The target is the bacterial transcriptional repressor NrdR.

Target sequence: MVVTTRCGVMKCPFCANDETSVLESRVSEDGQSLRRRRECDKCQKRFTTFERVEGPTIFVIKRDGSRQPFDRRKIISGTVKSFDKRPVSVEAITQLADDVEREVRRKEVSEITSRAIGKMVLKRLKAIDKVTWLRFASVYFELNDINEFEKLIDKLSS

Starting binder sequence: GLSEEERREFKRLKRQIKRFRRILKKVEKRSKGKNSNLSDSQKKAITELIDFYDELIDVIEELLQ

A model of the two together, with the target as the first chain:
Amino acid sequence: MVVTTRCGVMKCPFCANDETSVLESRVSEDGQSLRRRRECDKCQKRFTTFERVEGPTIFVIKRDGSRQPFDRRKIISGTVKSFDKRPVSVEAITQLADDVEREVRRKEVSEITSRAIGKMVLKRLKAIDKVTWLRFASVYFELNDINEFEKLIDKLSS
Amino acid sequence: GLSEEERREFKRLKRQIKRFRRILKKVEKRSKGKNSNLSDSQKKAITELIDFYDELIDVIEELLQ
Repeated sequence: MVVTTRCGVMKCPFCANDETSVLESRVSEDGQSLRRRRECDKCQKRFTTFERVEGPTIFVIKRDGSRQPFDRRKIISGTVKSFDKRPVSVEAITQLADDVEREVRRKEVSEITSRAIGKMVLKRLKAIDKVTWLRFASVYFELNDINEFEKLIDKLSS
Repeated sequence: GLSEEERREFKRLKRQIKRFRRILKKVEKRSKGKNSNLSDSQKKAITELIDFYDELIDVIEELLQ
């Protein structure tokens, strides 16, 4: 049996009117998101919408064992200290997060470790800014903590 | 170029990486001995980490030029 459902309507965020006109559409380079510039037919205010494929929920396993849903914004926040005082554009940082999300989703897994994500980030940072890359690597490998290095050696040698 | 603070930061980092690399090289050398318990995947992981540490050192030396 087929159940007929009503489609939702995108409302103007300013006046809640449900009739808006598309002024411009742009598909992203990877073809996976659609940006539209809209104008409300009632209040004439303009706004931008994004449409992208909703993927299955992926969980990130943190170093402490806790689980969190994957969120590309956490990639941005997790790299912000490494970019401190560096001449790196917001666009480059945003593109980094998009590229990492794409790689994560291509693995087609339900869970991924934060270490695996960190490796994906690290791989891409070198081409963006070598200083940022070094700072992130020092955090990722815990290069200021001899005890964590000795734990790593024990794991690799056990 | 790097600021004076960044230069000090990366000189310290380079020394730390070199120390860890020496330890990894000793582990790698022991893994090739008769009594090694390490799997092929463990040996590969050690070699890859050494190679990555070499990459970090090379970039630091490049930046400090």

All structures and binding outcomes here are computed predictions, not measurements.

## Candidate 1: Methionines on helix 2

What does Ala45Val/Phe52Met/Leu56Met do to the starting binder?

It is predicted to strengthen binding. Met56 keeps leucine's contacts with target Trp133 and Leu134 and adds Ala137 and Leu143, suggesting that a longer, flexible chain fills this hydrophobic patch better. Met52 retains target Trp133 and Phe141 but gives up Leu122 and Ala137, while Val45 makes no lasting contact. All three replacements carry forward into the baseline, the best design so far.

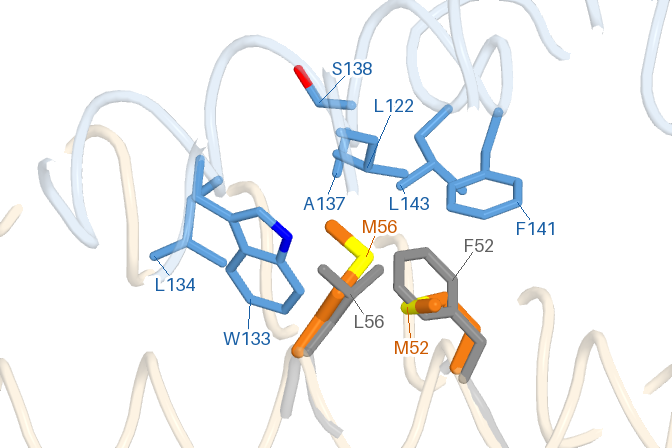
Leu56Met and Phe52Met, old side chains in gray and new in orange, with target residues including Trp133, Ala137 and Leu143 in blue. The close-ups each come from a single predicted structure, whose polar contacts are dashed; the text goes by what most predictions agree on, which may be fewer bonds.

## Candidate 2: Two leucines and a methionine

How does Leu24Met/Leu38Met/Met52Gln compare?

Predicted affinity is about the same, so the baseline stays. Met24 reaches beyond target Phe149 to Ile153 and Leu156, but Met38, in the binder's loop, only grazes Leu156. Gln52 loses target Trp133, and binder Tyr53 loses target Phe141. The gains and losses may cancel.

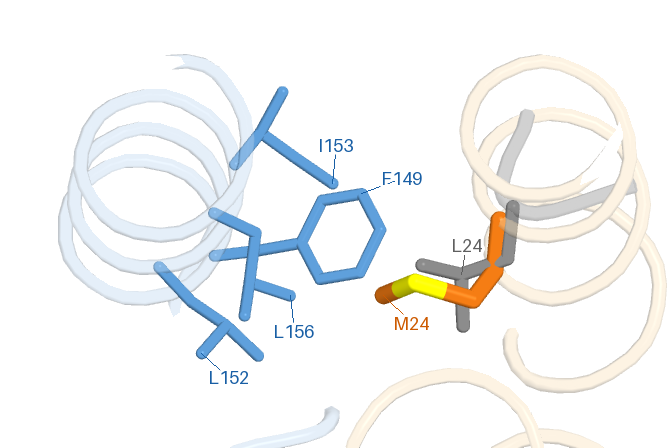
Leu24Met beside target Phe149, Ile153 and Leu156.

## Candidate 3: Charged positions

What follows from Glu6Arg/Arg19Lys/Glu62Ile?

Predicted affinity is far lower, and the baseline stands. The complex cannot be modelled reliably, leaving only the old contacts as clues. Binder Glu6 forms salt bridges with target Arg86 and Arg135, which an arginine would probably repel. Isoleucine cannot reproduce binder Glu62's bridge to target Lys130. Arg19Lys preserves the charge at a marginal contact.

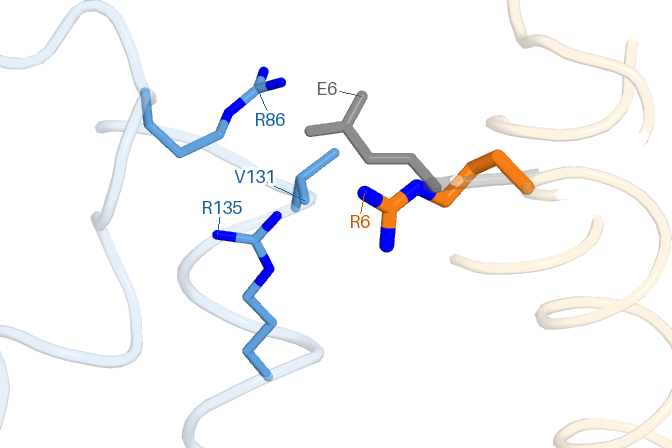
Glu6Arg with target Arg86, Val131 and Arg135.

## Candidate 4: Aliphatic side chains

Does Ile17Val/Leu49Val/Glu55Leu help or hurt?

It is predicted to weaken binding greatly and is dropped. Leu55 still lies against target Lys126 and Trp133 but cannot form glutamate's salt bridge to the lysine. The shorter Val17 scarcely reaches target Leu143. Val49 keeps target Phe141, although nearby binder Ile46 loses target Leu156. Lost charge pairing and looser packing may both contribute.

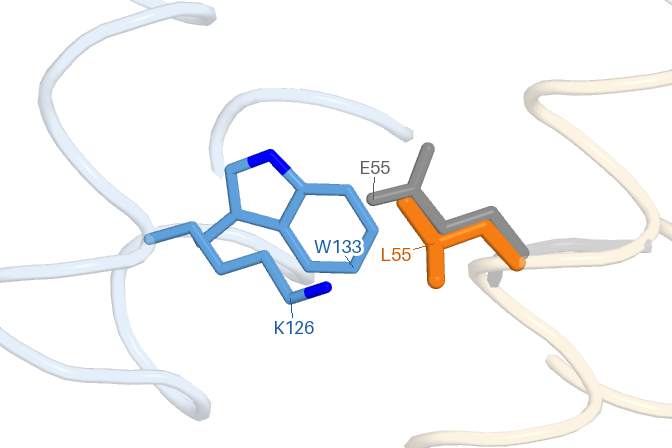
Glu55Leu with target Lys126 and Trp133.

## Candidate 5: Rings and amides

How does the binder respond to Gln16Phe/Phe20Leu/Glu55Gln/Glu62Gln?

Its predicted affinity is much lower, so nothing is kept. Phe16 loses the hydrogen bond to the backbone of target Leu143. Leu20 holds target Phe149 but misses Leu143 and Ile146, which the ring reaches. The new glutamines hydrogen-bond to target Lys126 and Lys130, probably a weaker substitute for the glutamates' salt bridges.

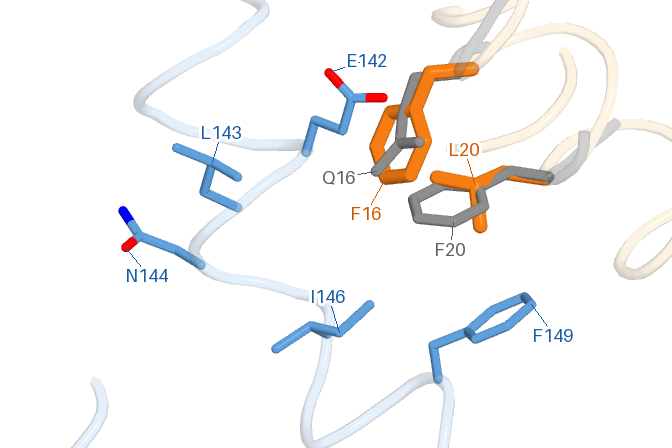
Phe20Leu and Gln16Phe near target Leu143, Ile146 and Phe149.

## Candidate 6: Aromatics and acids

What is the effect of Leu24Phe/Leu38Tyr/Glu55Asp/Ile60Glu?

These replacements are predicted to weaken binding sharply and are discarded. No dependable placement of the binder emerges. In the baseline, binder Ile60 rests against target Leu134, an unfavorable neighbor for a charge, and shortening Glu55 might strain its bridge to target Lys126. The new rings could also crowd target Phe149 and Leu156.

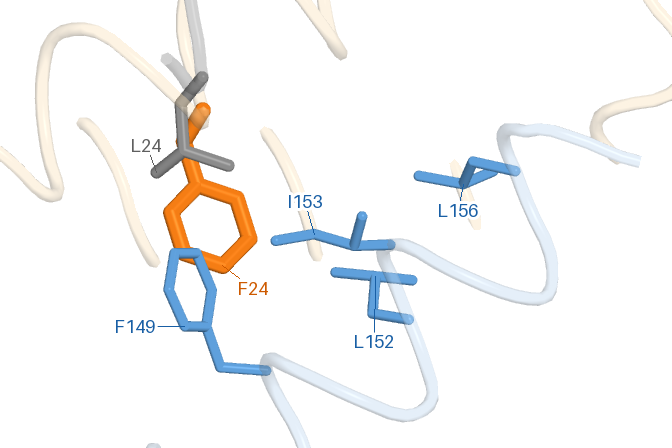
Leu24Phe beside target Phe149, Ile153 and Leu156.

## Candidate 7: Along helix 1

Where does Gln16Arg/Arg19Glu/Ile23His/Leu24Ala leave the design?

Predicted affinity is higher, and all four replacements join the baseline. Arg16 keeps the hydrogen bond to the backbone of target Leu143 and adds packing against that residue. His23 retains target Phe149, trades Ile153 for Ile146 and hydrogen-bonds to Glu150. Ala24 still meets target Phe149, while Glu19 remains peripheral.

Elsewhere, binder Ser41 gains a hydrogen bond to the backbone of target Ser157, though binder Leu38 and Gln42 lose target Leu156. Side chains that both pack and hydrogen-bond may suit this partly polar surface, but no replacement can be credited alone.

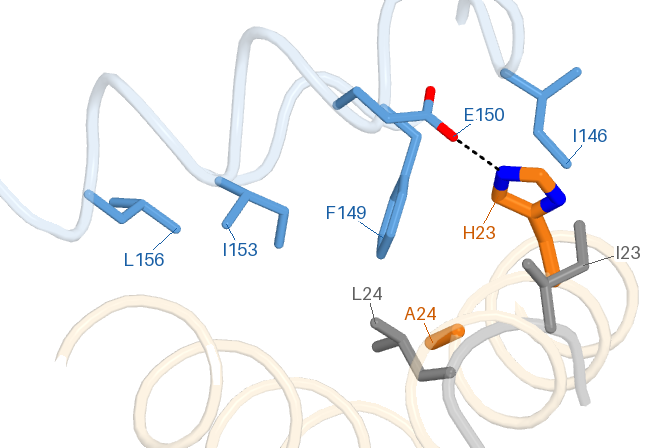
Ile23His and Leu24Ala with target Ile146, Phe149, Glu150 and Ile153.

## Candidate 8: An amide, a lysine and alanines

What happens with Glu6Gln/Arg16Lys/Glu55Ala/Val59Ala?

Predicted affinity falls far below that of the baseline, which is retained. Gln6 loses the salt bridges to target Arg86 and Arg135, and Ala55 loses the one to Lys126. Lys16 touches target Leu143 without the backbone hydrogen bond. Ala59 keeps valine's partners, so the missing polar interactions seem the likelier cause.

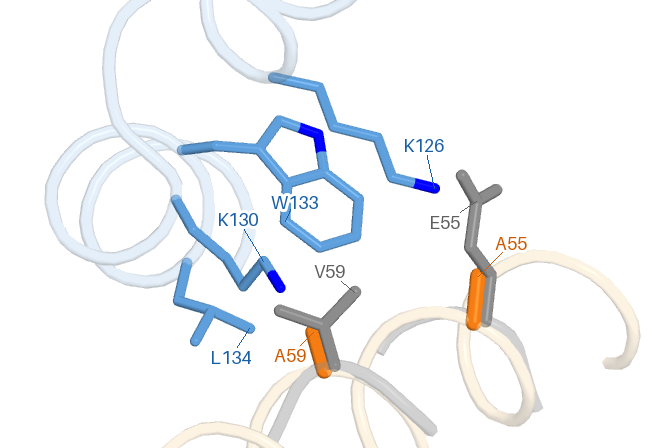
Val59Ala and Glu55Ala with target Lys126, Lys130, Trp133 and Leu134.

## Candidate 9: Hydrophobic positions

How does Ile17Met/Leu49Phe/Met52Val/Met56Gln fare?

It is predicted to weaken binding severely and is set aside. Its binding geometry is uncertain, so any explanation is tentative. Gln56 would put a polar amide where methionine meets target Trp133, Leu134, Ala137 and Leu143. A bulkier Phe49 and a shorter, branched Val52 might also fit poorly around target Phe141.

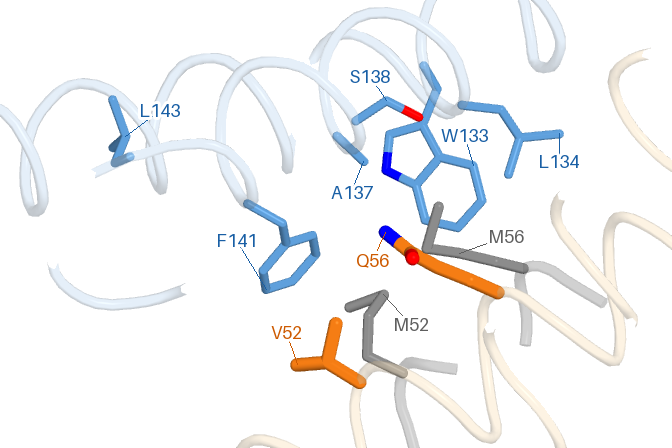
Met56Gln and Met52Val near target Trp133, Leu134, Phe141 and Leu143.

## Candidate 10: Close chemical relatives

Does Glu6Asp/Phe20Tyr/Tyr53Phe make a difference?

Yes, predicted affinity is lower, and the baseline is unchanged. The shorter Asp6 bridges to target Arg135 but no longer to Arg86. Tyr20 gains hydrogen bonds to the target backbone from Asn144 to Ile146, and Phe53 keeps tyrosine's partners. However, binder Ile17 and Met56 lose target Leu143, and binder His23 loses its bond to target Glu150. These losses apparently outweigh the new bonds.

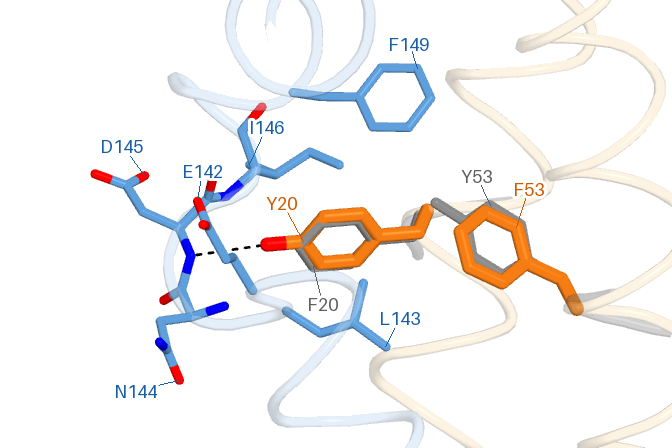
Phe20Tyr and Tyr53Phe with target Leu143, Asn144, Asp145, Ile146 and Phe149.

## Candidate 11: Two glutamates and a tyrosine

What comes of Glu9Asp/Glu19Met/Tyr53Ser?

Much lower predicted affinity rules this candidate out. Ser53 lacks the ring that contacts target Leu143 and Phe149, possibly leaving a cavity. Asp9 loses the salt bridge to target Arg135, as does binder Glu6, while Met19 stays marginal. A new bridge from binder Glu48 to target Lys119 does not appear to compensate.

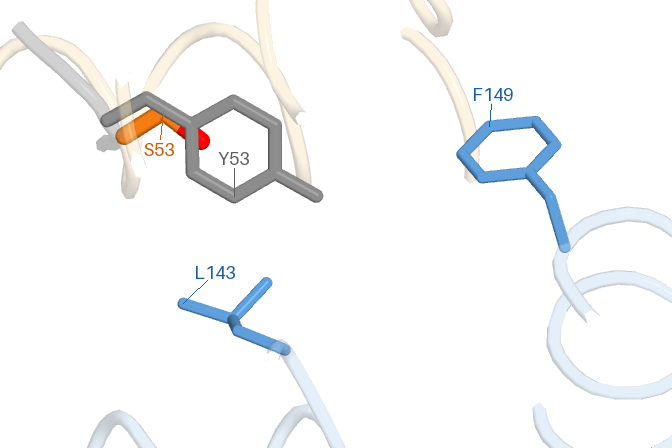
Tyr53Ser with target Leu143 and Phe149.

## Candidate 12: Arginine, valine and tyrosine

Which way does Glu6Arg/Leu49Val/Glu55Tyr move the prediction?

The set is predicted to weaken binding greatly and is not adopted. Its new contacts cannot be assigned with confidence. It removes the acids that pair with target Arg86, Arg135 and Lys126, and valine may be too short to span target Phe141, Phe149 and Leu156 as binder Leu49 does.

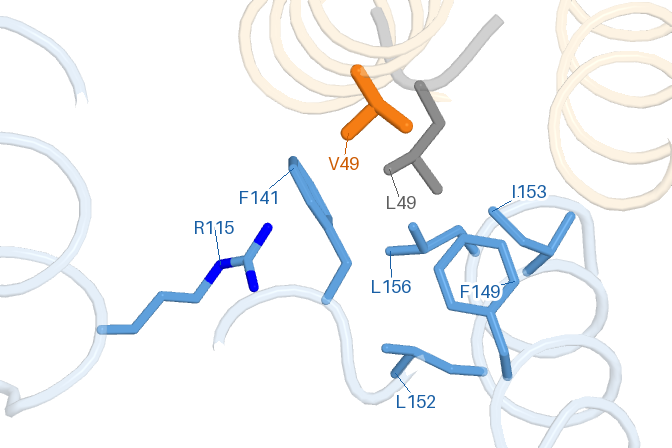
Leu49Val among target Phe141, Phe149 and Leu156.

## Candidate 13: Small residues

What does Arg16Ser/Ala24Gly/Val27Asp/Glu55Asp bring?

Predicted affinity is far lower, so the baseline holds. Without a trustworthy model of the complex, the reasons are conjecture. Ser16 and Asp55 may fall short of target Leu143 and Lys126, respectively. Gly24 removes a side chain touching target Phe149 and could destabilize helix 1, while Asp27 would bring a like charge near target Glu150.

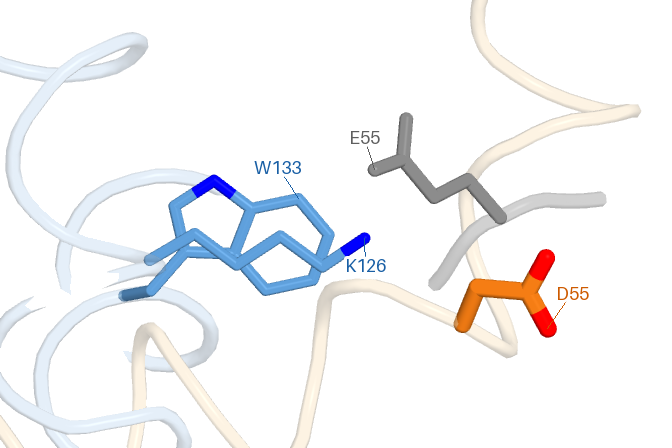
Glu55Asp near target Lys126 and Trp133, with the candidate overlaid on the baseline's pose.

## Candidate 14: Shifting polarity

How does Ile17Thr/Glu19Arg/Leu49Lys/Glu55Ala perform?

It is predicted to weaken binding by a wide margin and goes no further. Lys49 loses target Leu156 and places a charged side chain by Phe141 and Phe149, where shedding water is probably costly. Ala55 gives up the salt bridge to target Lys126, and Thr17 only brushes target Leu143. The hydrogen bonds from binder His23 and Ser41 also disappear.

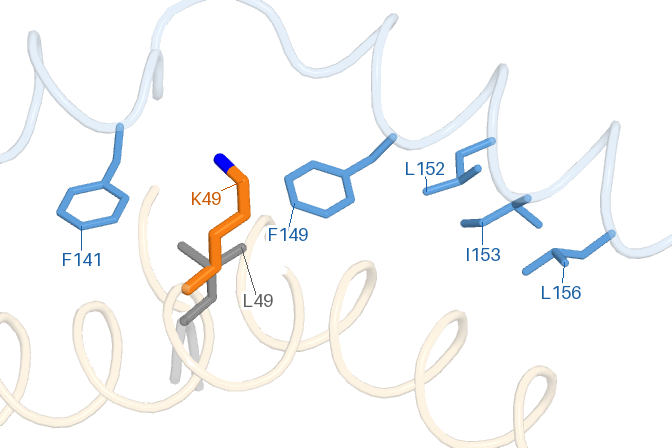
Leu49Lys among target Phe141, Phe149 and Leu156.

## Candidate 15: Larger side chains

What is the result of Leu13Met/Glu55Tyr/Ile60Trp?

Predicted affinity is much lower, and the replacements are left behind. The binder's position on the target is unresolved. Tyrosine lacks the charge that pairs binder Glu55 with target Lys126, and tryptophan may be too large for isoleucine's place against target Leu134. The effect of Met13, where leucine meets target Ser138, is unclear.

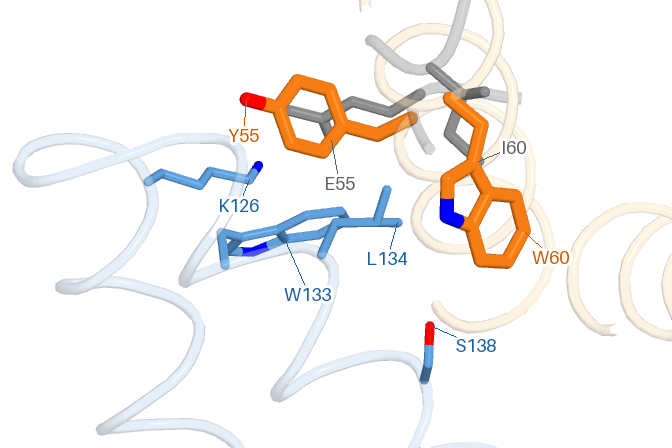
Glu55Tyr and Ile60Trp with target Lys126, Trp133, Leu134 and Ser138.

## Candidate 16: Reversed charges

How does Arg16Glu/Ser41Met/Met52Ser/Glu62Arg compare with the baseline?

Its predicted affinity is far lower, so it is rejected. Glu16 and Met41 lose the hydrogen bonds to the target backbone at Leu143 and Ser157. Arg62 loses the bridge to target Lys130 and may repel it. Ser52 keeps target Phe141 but not Trp133. Gln52 does the same in candidate 2 with little net change, so that loss seems an insufficient explanation.

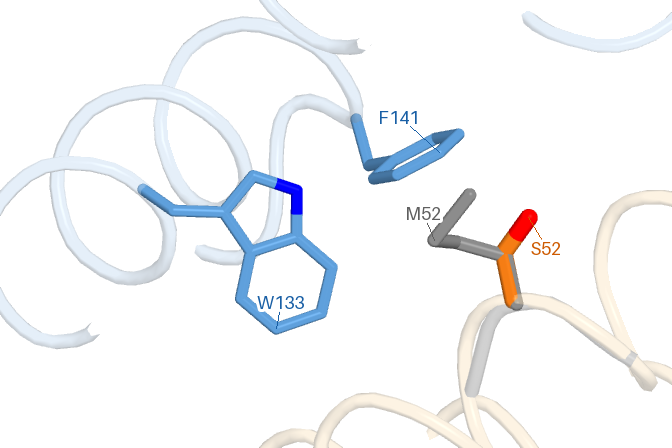
Met52Ser with target Trp133 and Phe141.

## Candidate 17: Redistributing rings

What does Phe10Gly/Ser41His/Val45Tyr do?

It is predicted to weaken binding greatly, leaving the baseline in place. Gly10 gives up the packing against target Val131 and Leu134, and nearby binder Glu6 loses its bridge to target Arg135. His41 lacks serine's hydrogen bond to target Ser157. Tyr45 meets only target Leu156, whereas valine in the current baseline also reaches Ile153 and Ser157. Both ends of the interface seem to loosen.

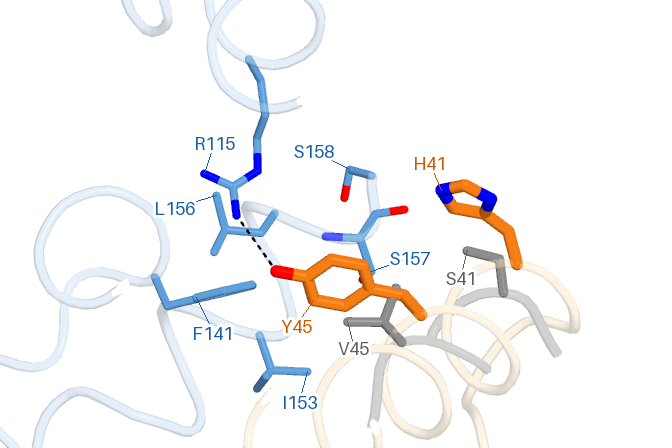
Val45Tyr and Ser41His near target Ile153, Leu156 and Ser157.

## The resulting design

The best design overall is candidate 7, which combines Ala45Val/Phe52Met/Leu56Met with Gln16Arg/Arg19Glu/Ile23His/Leu24Ala. Its predicted affinity is far higher than the starting binder's, and its interface is modelled with confidence.

Final binder sequence: GLSEEERREFKRLKRRIKEFRRHAKKVEKRSKGKNSNLSDSQKKVITELIDMYDEMIDVIEELLQ

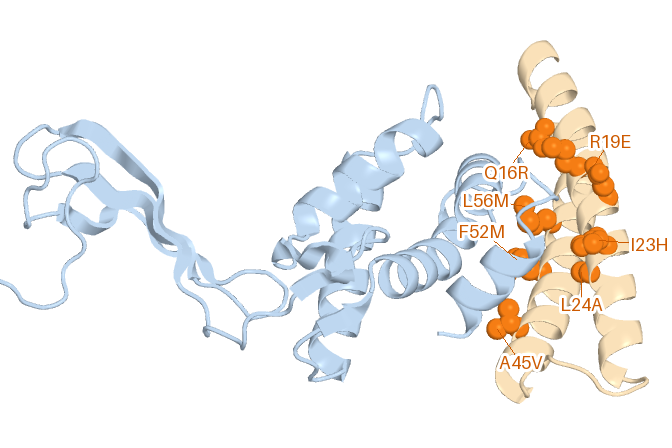
The final complex, with the target in pale blue, the binder in pale orange and side chains that differ from the start as orange spheres.

## What NrdR wants from a binder

Because replacements always come in groups, preferences at single positions are inferences. The predictions favor a closely fitted hydrophobic center. Binder Ile17, aromatic rings at 20 and 53, Leu49 and a flexible Met56 together cover target Trp133, Leu134, Phe141, Leu143 and Phe149. Binder Phe10, Val45 and Ile60 extend this surface, while positions 24 and 52 appear more tolerant.

Around that center, the predictions favor glutamates at binder positions 6 and 9 for target Arg86 and Arg135, at 55 for Lys126, and at 62 for Lys130. They also favor hydrogen bonds from binder Arg16 and Ser41 to the target backbone, and from binder His23 to target Glu150.

The changes to avoid, by these predictions, are neutralizing, reversing or shortening those glutamates, removing the rings at binder positions 10, 20 or 53, and putting polar or much bulkier side chains at 49 or 60, or a polar one at 56.